The target was a CENP-V/GFA domain-containing protein.

Target sequence: MSTYKGVCHCKHHQWEVTLNDEQSKHILCHCDTCKILGGGAFTMNQIIPKSALKITQGGEPSKYTYKGDSGNSVDCYYCPHCTTHIYHHQQVMGPDTIILRTSLLPEGRKNFDVGAEIYGKDKMKWEKEVAHTFDVLPPQ

Starting nanobody, numbered sequentially along the chain: QLQLVESGGGLVQAGGSMRLSCAASRNIKTTTMGWHRQAPGKQRELVAKIDYRKIKYADSVKGRFTISRDNTKNTVYLQMNSLKVEDTAVYYCAAYQPVWLVYYWGQGTQVTVSS

This is the structural model for those sequences.
Amino acid sequence: MSTYKGVCHCKHHQWEVTLNDEQSKHILCHCDTCKILGGGAFTMNQIIPKSALKITQGGEPSKYTYKGDSGNSVDCYYCPHCTTHIYHHQQVMGPDTIILRTSLLPEGRKNFDVGAEIYGKDKMKWEKEVAHTFDVLPPQ
Amino acid sequence: QLQLVESGGGLVQAGGSMRLSCAASRNIKTTTMGWHRQAPGKQRELVAKIDYRKIKYADSVKGRFTISRDNTKNTVYLQMNSLKVEDTAVYYCAAYQPVWLVYYWGQGTQVTVSS
Repeated sequence: MSTYKGVCHCKHHQWEVTLNDEQSKHILCHCDTCKILGGGAFTMNQIIPKSALKITQGGEPSKYTYKGDSGNSVDCYYCPHCTTHIYHHQQVMGPDTIILRTSLLPEGRKNFDVGAEIYGKDKMKWEKEVAHTFDVLPPQ
Repeated sequence: QLQLVESGGGLVQAGGSMRLSCAASRNIKTTTMGWHRQAPGKQRELVAKIDYRKIKYADSVKGRFTISRDNTKNTVYLQMNSLKVEDTAVYYCAAYQPVWLVYYWGQGTQVTVSS
């Protein structure tokens, strides 16, 4: 288990996350929603227990909620001062699991490998594959 | 569920060679595959894994063991050469799904290296 620090762009929000070796990797999501919300070709993520995340400065982030195609909600948590998206919570994953933006961990940006790519059906034709790529999601 | 079945274990003299096989119940093309071993009274340890285009070996087996896979047969292999008595263990095939953070394990196959 290793503890990583995270910080938003304006430094108002700061957090710590405790990850094991398997969790210390980026999962790239290429879905259109991730492109729109993130402003890039993909987002860099990891599923974690909500209890693994500790906000150390700035208090609870602001929330933006949308509904997916199934009608289930997704709550996106962001810094209202600089718009940095910290994590999101999907209703379908239950109350105790969140998806953390691993690109916001300085040590993660430097050292994490890519563990997989999901929603590969939405990858742009100029992107190269860097890890196992799934059209949507792998079988569980 | 993904099911893994090892085969190819047995008794071998020190200095000998052995090949283990692991048959998977479904496609493993996009799955991290590996071999672990557990000697009596010791913790299970990684021997080799194949993760996308990267292969990793434990230091104790580098140069002697080779992991490979045949995606058309959904099978992973461990070629073990120059076997030593300390290689004696139960060898487990493992699959890891990094998106869901799930391990799947085989039942294990015994490898015994006699001097």

Structures and binding changes alike were computed rather than measured, and reflect how a prediction model judged each variant's interface.

The first mutant carried W100Q in the binder's CDR3 loop, and the swap produced far weaker predicted binding than the starting design, which served as the reference. The tryptophan had rested against the target's L137, P138 and Q140 and made a hydrogen bond to the backbone of P138. Glutamine can also donate hydrogen bonds, but it has no broad ring to lay against leucine and proline, which may explain the loss. The mutant could not be placed reliably on the target, so its contacts were unknown. W100 stayed.

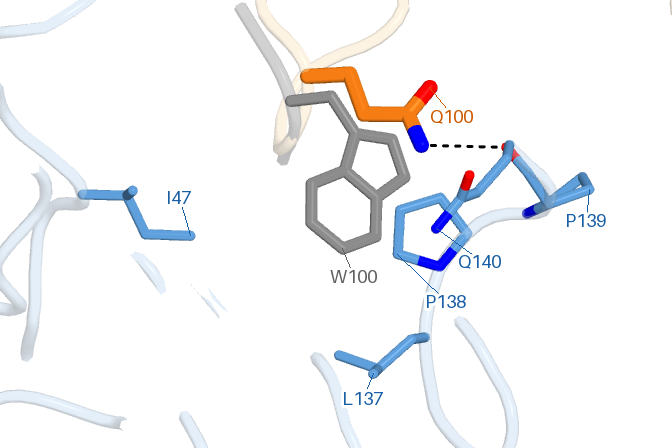
W100Q is shown with the binder's old side chain in gray, the new one in orange, and target residues I47, L137, P138, P139 and Q140 in blue. Each close-up shows one of several predicted models, with close polar atoms joined by dashes; the text goes by what most predictions agree on, which may be fewer bonds.

Binding after V99F, one position earlier in CDR3, was predicted to be weaker. In the reference, the valine nestled among the target's I118, F134 and P138, a nonpolar cluster well suited to a small branched side chain. Phenylalanine is just as much at home in nonpolar surroundings but is much larger, so crowding was a plausible cause. The modelled complex was too uncertain to confirm that, and the valine was kept.

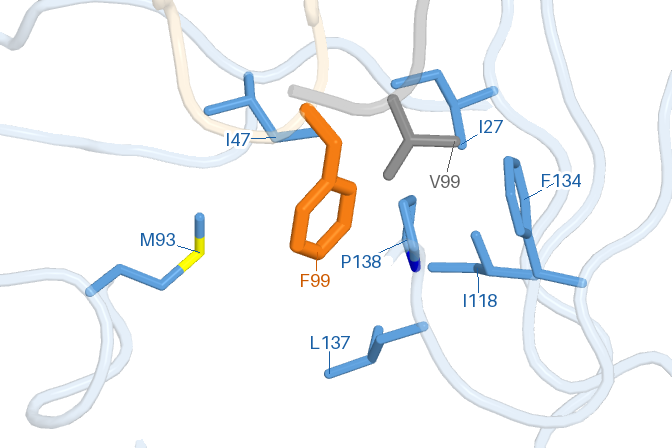
The binder's V99F swap is shown with nearby target residues, including I118, F134 and P138.

Mutant W100F, set against the target, showed a loss in computed affinity, though a smaller one than W100Q. Phenylalanine preserved an aromatic ring at the position that had met the target's L137, P138 and Q140. That ring is smaller than tryptophan's, however, and has no NH group to offer the backbone of P138. Again no dependable arrangement emerged, but the two swaps together suggested that a ring supplied only part of what tryptophan did. The reference was unchanged.

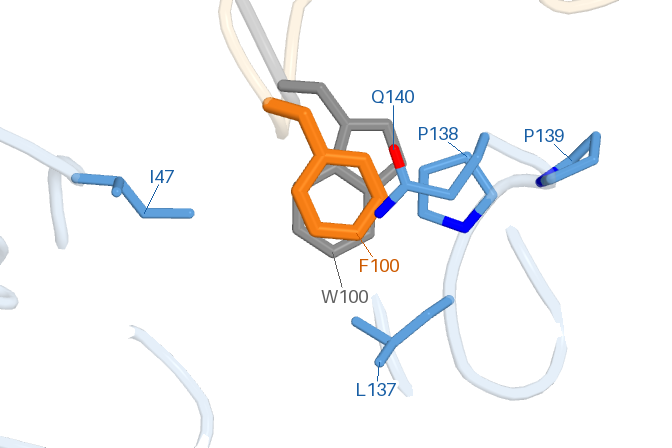
The binder's W100F swap is shown beside target residues I47, L137, P138, P139 and Q140.

For K29R, in CDR1, the predicted change in binding was essentially none. The lysine only grazed the target's H132, and arginine did the same, so one long positive side chain replaced another at the fringe of the site. Elsewhere, contact with the target's I47 passed from the binder's L101 to its W100. The swap was not carried forward.

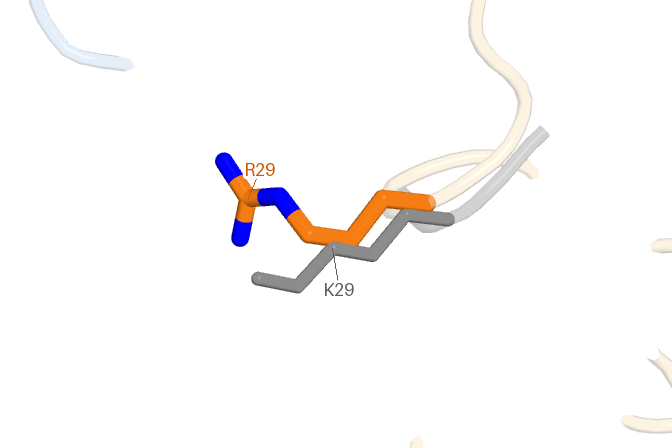
The binder's K29R swap is shown, with no target residue near enough to be drawn.

With D51E, in CDR2, the binder's modelled grip on the target tightened. Aspartate had formed a salt bridge with the target's K25, and glutamate formed one too, so the contacts alone did not explain the gain. Glutamate is longer by one methylene group, and the extra reach may have let the charges meet more comfortably. This mutant became the reference.

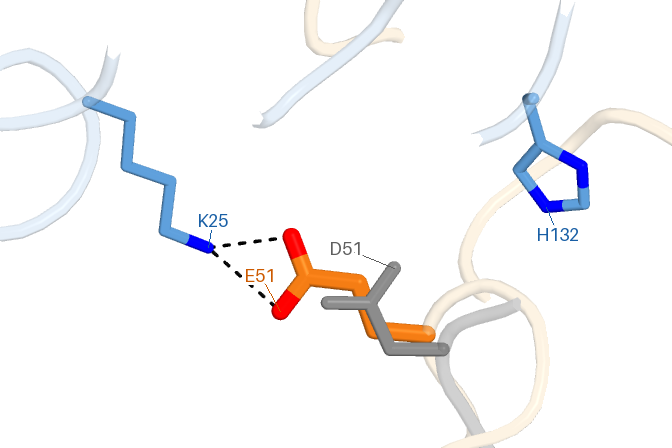
The binder's D51E swap is shown with target residues K25 and H132.

Next door in CDR2, Y52N produced weaker predicted binding. The tyrosine had lain along the target's E129, V130, A131 and H132, with a hydrogen bond to E129 and a backbone hydrogen bond to H132. Asparagine held no lasting contact with the target, and the binder's L101 also came away from the target's I47. A short polar side chain apparently could not cover this stretch of loop as the ring had. Y52 was retained.

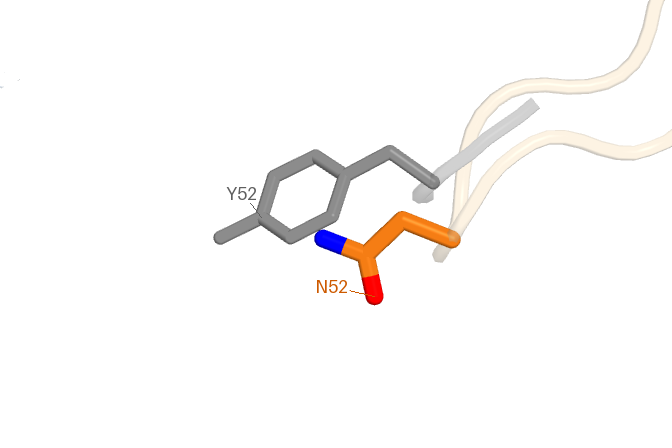
Y52N is shown with the old binder laid onto the new pose and no target residue close enough to be drawn.

Binding after Y52L was also computed to be weaker. Leucine offered nonpolar bulk that asparagine lacked, yet it too failed to settle against the target's loop from E129 to H132. Other contacts slipped as well, with the binder's T30 leaving the target's F134 and the binder's V99 leaving the target's I118. Greasiness alone seemed a poor substitute for tyrosine's length, flat face and hydroxyl group, and the reference stood.

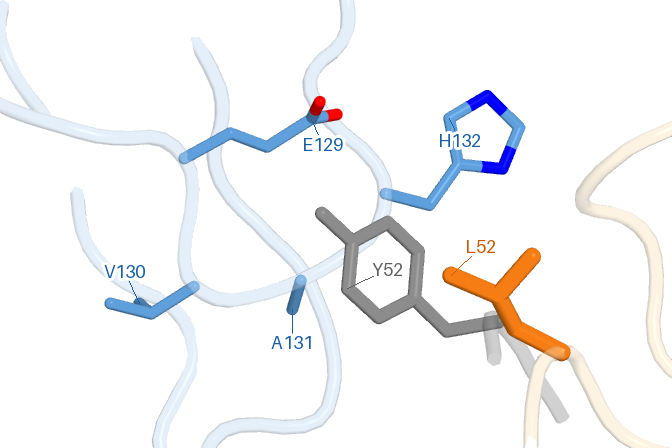
The binder's Y52L swap is shown with target residues E129, V130, A131 and H132.

Mutant Y96F, in CDR3, showed about the same predicted affinity as the reference. Both rings leaned on the target's E22, which suggested that the tyrosine's hydroxyl contributed little. Nearby, the binder's P98 moved from the target's G115 to its A116, H132 and F134, while the binder's L101 lost touch with the target's I47. The reshuffle brought no net benefit, and the swap was set aside.

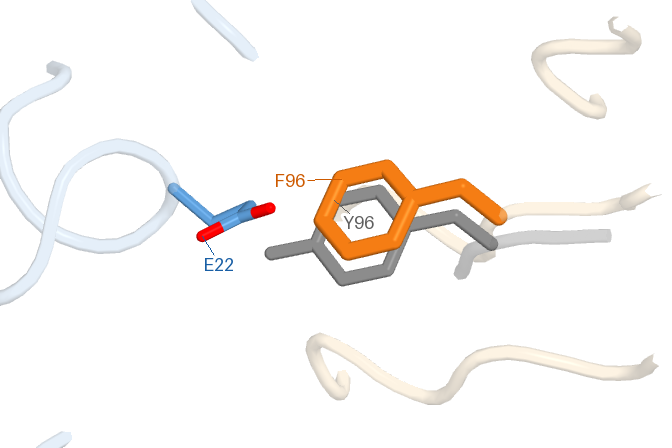
The binder's Y96F swap is shown next to target residue E22.

For T32D, in CDR1, the computed change in binding was an increase. Threonine had made no consistent contact with the target, whereas aspartate just reached the target's H132. A carboxylate can accept a hydrogen bond from a histidine ring, so the pairing made chemical sense, although so light a touch was only a partial explanation. T32D joined D51E in the new reference.

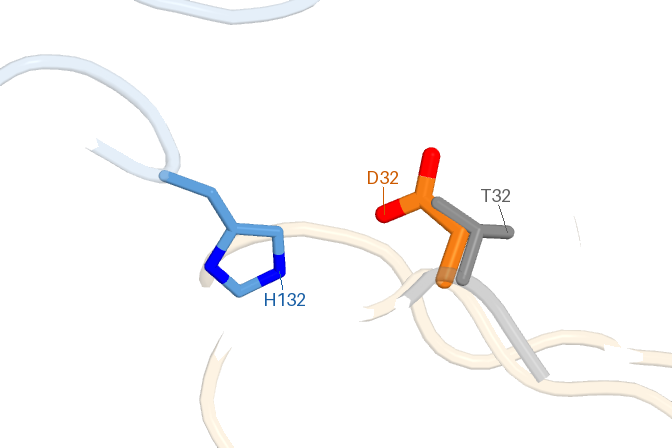
The binder's T32D swap is shown with target residue H132.

With Y103G, in CDR3, predicted engagement with the target held roughly steady. The tyrosine had pressed against the target's E22 and hydrogen-bonded to it, and glycine gave up both interactions. E22 instead formed a salt bridge with the binder's K49, while also ending up near the binder's negatively charged D32 and E51. The binder's Y96, W100 and L101 each lost some packing. The new salt bridge may have offset these costs, but with nothing gained overall, the reference kept Y103.

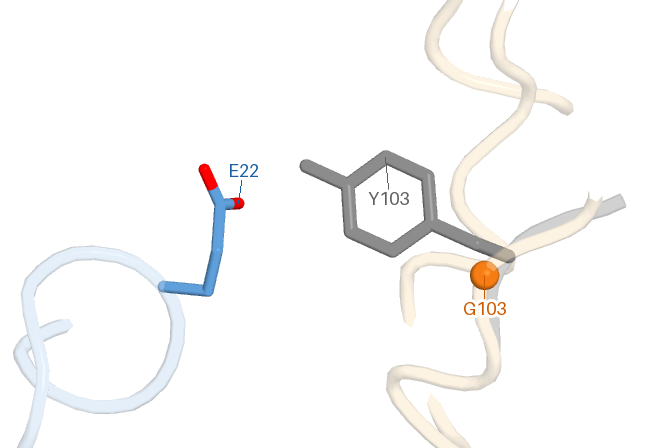
The binder's Y103G swap is shown beside target residue E22.

Back in CDR1, T30G left predicted binding largely unaltered. Threonine had sat against the target's H132 and F134, which glycine only brushed. Meanwhile the binder's R26 gained a hydrogen bond to the backbone of the target's Q140, and the binder's L101 reached the target's Q46. Either the threonine's packing mattered little or these additions made up for it. The swap was not kept.

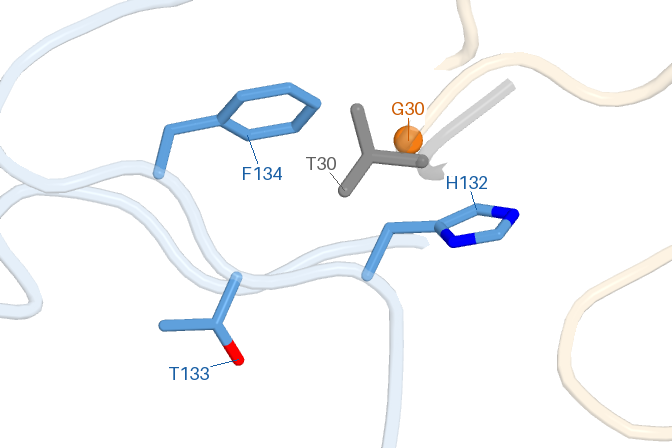
The binder's T30G swap is shown with target residues H132, T133 and F134.

Binding after Y52K, in CDR2, was predicted to be far weaker. In the reference, the tyrosine lined the target's loop from E129 to H132 and hydrogen-bonded to both the side chain and the backbone of E129. Lysine could in principle pair with that glutamate, but the mutant had no trustworthy placement in which to check. As with asparagine and leucine, loss of the hydroxyl-bearing ring was the likely problem, and a positive charge did not rescue it. Tyrosine stayed.

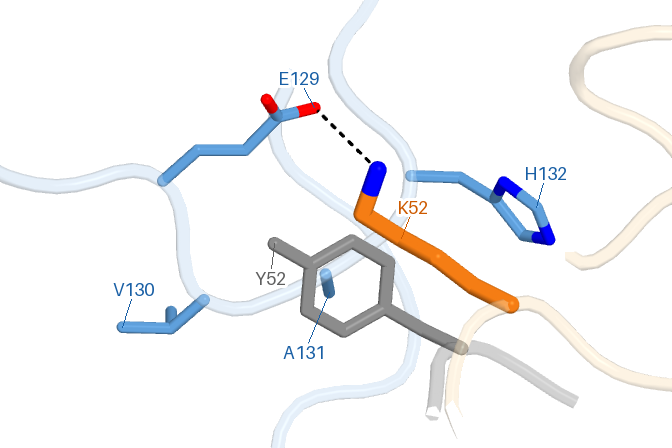
The binder's Y52K swap is shown alongside target residues E129, V130, A131 and H132.

Mutant E51R, a charge reversal in CDR2, showed a loss in modelled affinity. Glutamate's salt bridge with the target's K25 gave way to two positive charges lying close together. Arginine did form its own bridge with the target's E22, but the one between the binder's K54 and the target's D113 disappeared. The new pairing seemingly could not repay the repulsion and the broken bridges, so E51 remained.

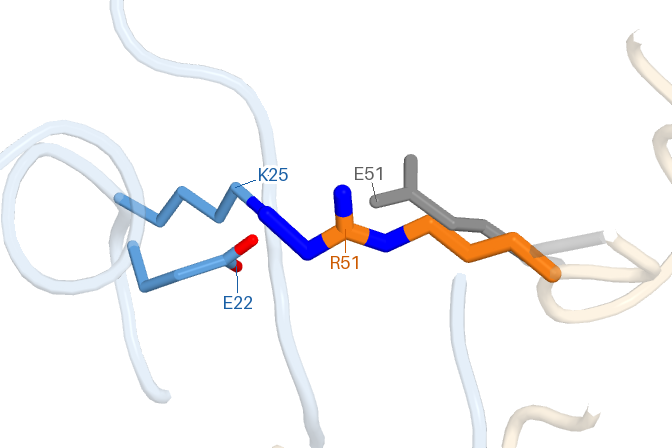
The binder's E51R swap is shown with target residues E22 and K25.

For Y96L, in CDR3, the predicted change in binding was a large increase. Leucine rested on the target's E22 just as tyrosine had, so the differences in contacts lay elsewhere. The binder's Y52 gained a backbone hydrogen bond to the target's H132, and the binder's P98 settled against the target's A116 and H132. In exchange, the binder's L101 and Y104 let go of the target's I47 and Q140, respectively.

Because phenylalanine had made no difference here, albeit in an earlier reference, shedding the bulky ring may have let the loops seat better. Y96F had brought similar P98 contacts without a gain, though, so those alone did not account for the result. Y96L was added to the reference.

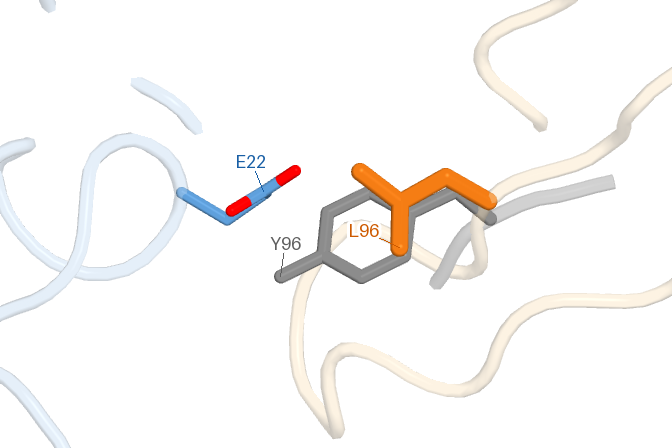
The binder's Y96L swap is shown next to target residue E22.

With L101Q, further along CDR3, the binder's computed hold on the target weakened. Leucine had lain against the target's E22 and Q23. Glutamine kept both contacts and even added a hydrogen bond to the target's Q46, so the contacts gave no obvious reason for the drop. An amide must shed water to enter an interface, and the new bond may not have covered that cost. Leucine was retained.

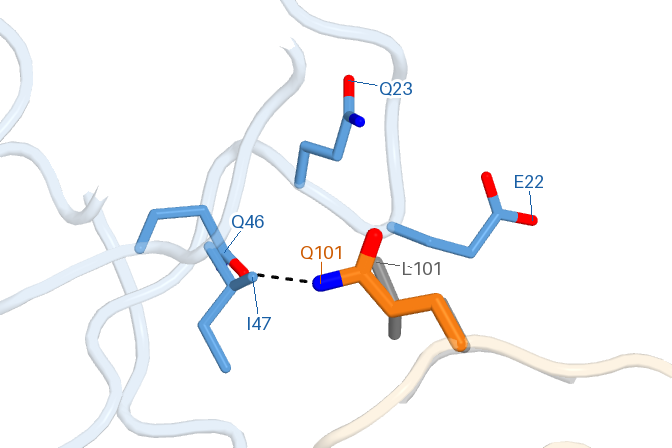
The binder's L101Q swap is shown with target residues E22, Q23, Q46 and I47.

Y103L, also in CDR3, produced little change in predicted binding. Leucine lost the tyrosine's hydrogen bond and packing with the target's E22 and found no stable partner of its own. Together with Y103G, this suggested that the tyrosine added little, however convincing its contacts looked. The reference was left as it was.

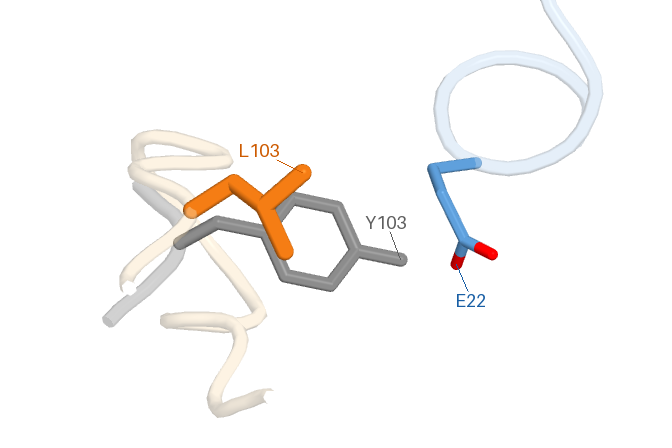
The binder's Y103L swap is shown beside target residue E22.

The best design of the series combined T32D, D51E and Y96L. It was predicted to bind far better than the start, and its interface was modelled with confidence.

Final sequence: QLQLVESGGGLVQAGGSMRLSCAASRNIKTTDMGWHRQAPGKQRELVAKIEYRKIKYADSVKGRFTISRDNTKNTVYLQMNSLKVEDTAVYYCAALQPVWLVYYWGQGTQVTVSS

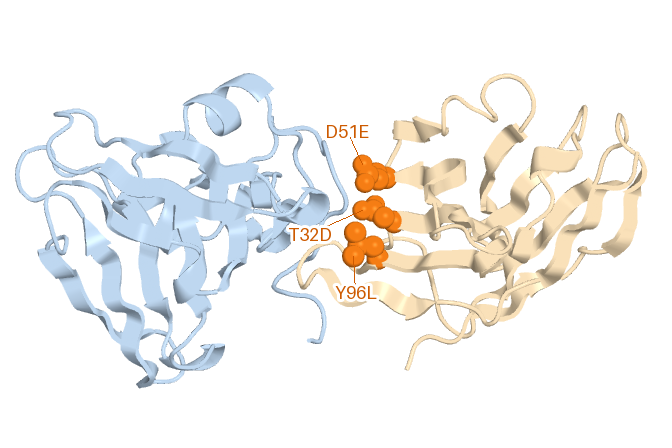
The whole final complex is shown with the target in pale blue, the binder in pale orange, and the side chains that differ from the start as orange spheres.

Taken together, the predictions favored a binder anchored by two aromatic residues. In the final model, the binder's W100 lay against the target's I47, M93, L137, P138 and Q140 and hydrogen-bonded to the backbone of P138 and P139, while the binder's Y52 covered the target's loop from E129 to H132. Every replacement tried at either position lowered predicted binding. Around W100, the preference was for nonpolar side chains of modest size: valine at 99 against the target's I118, F134 and P138, leucine at 96 against its E22, and leucine at 101 against its E22 and Q23.

Among the polar positions, the predictions favored glutamate at 51 to pair with the target's K25, and aspartate at 32, which in the final model hydrogen-bonded to the target's H132. The binder's K54 bridged to the target's D113 but was never varied, and binder positions 29, 30 and 103 tolerated the swaps tried. What the predictions argued against was giving up either aromatic anchor, putting a bulky ring at 99, making 101 polar, or facing the target's K25 with a positive charge at 51.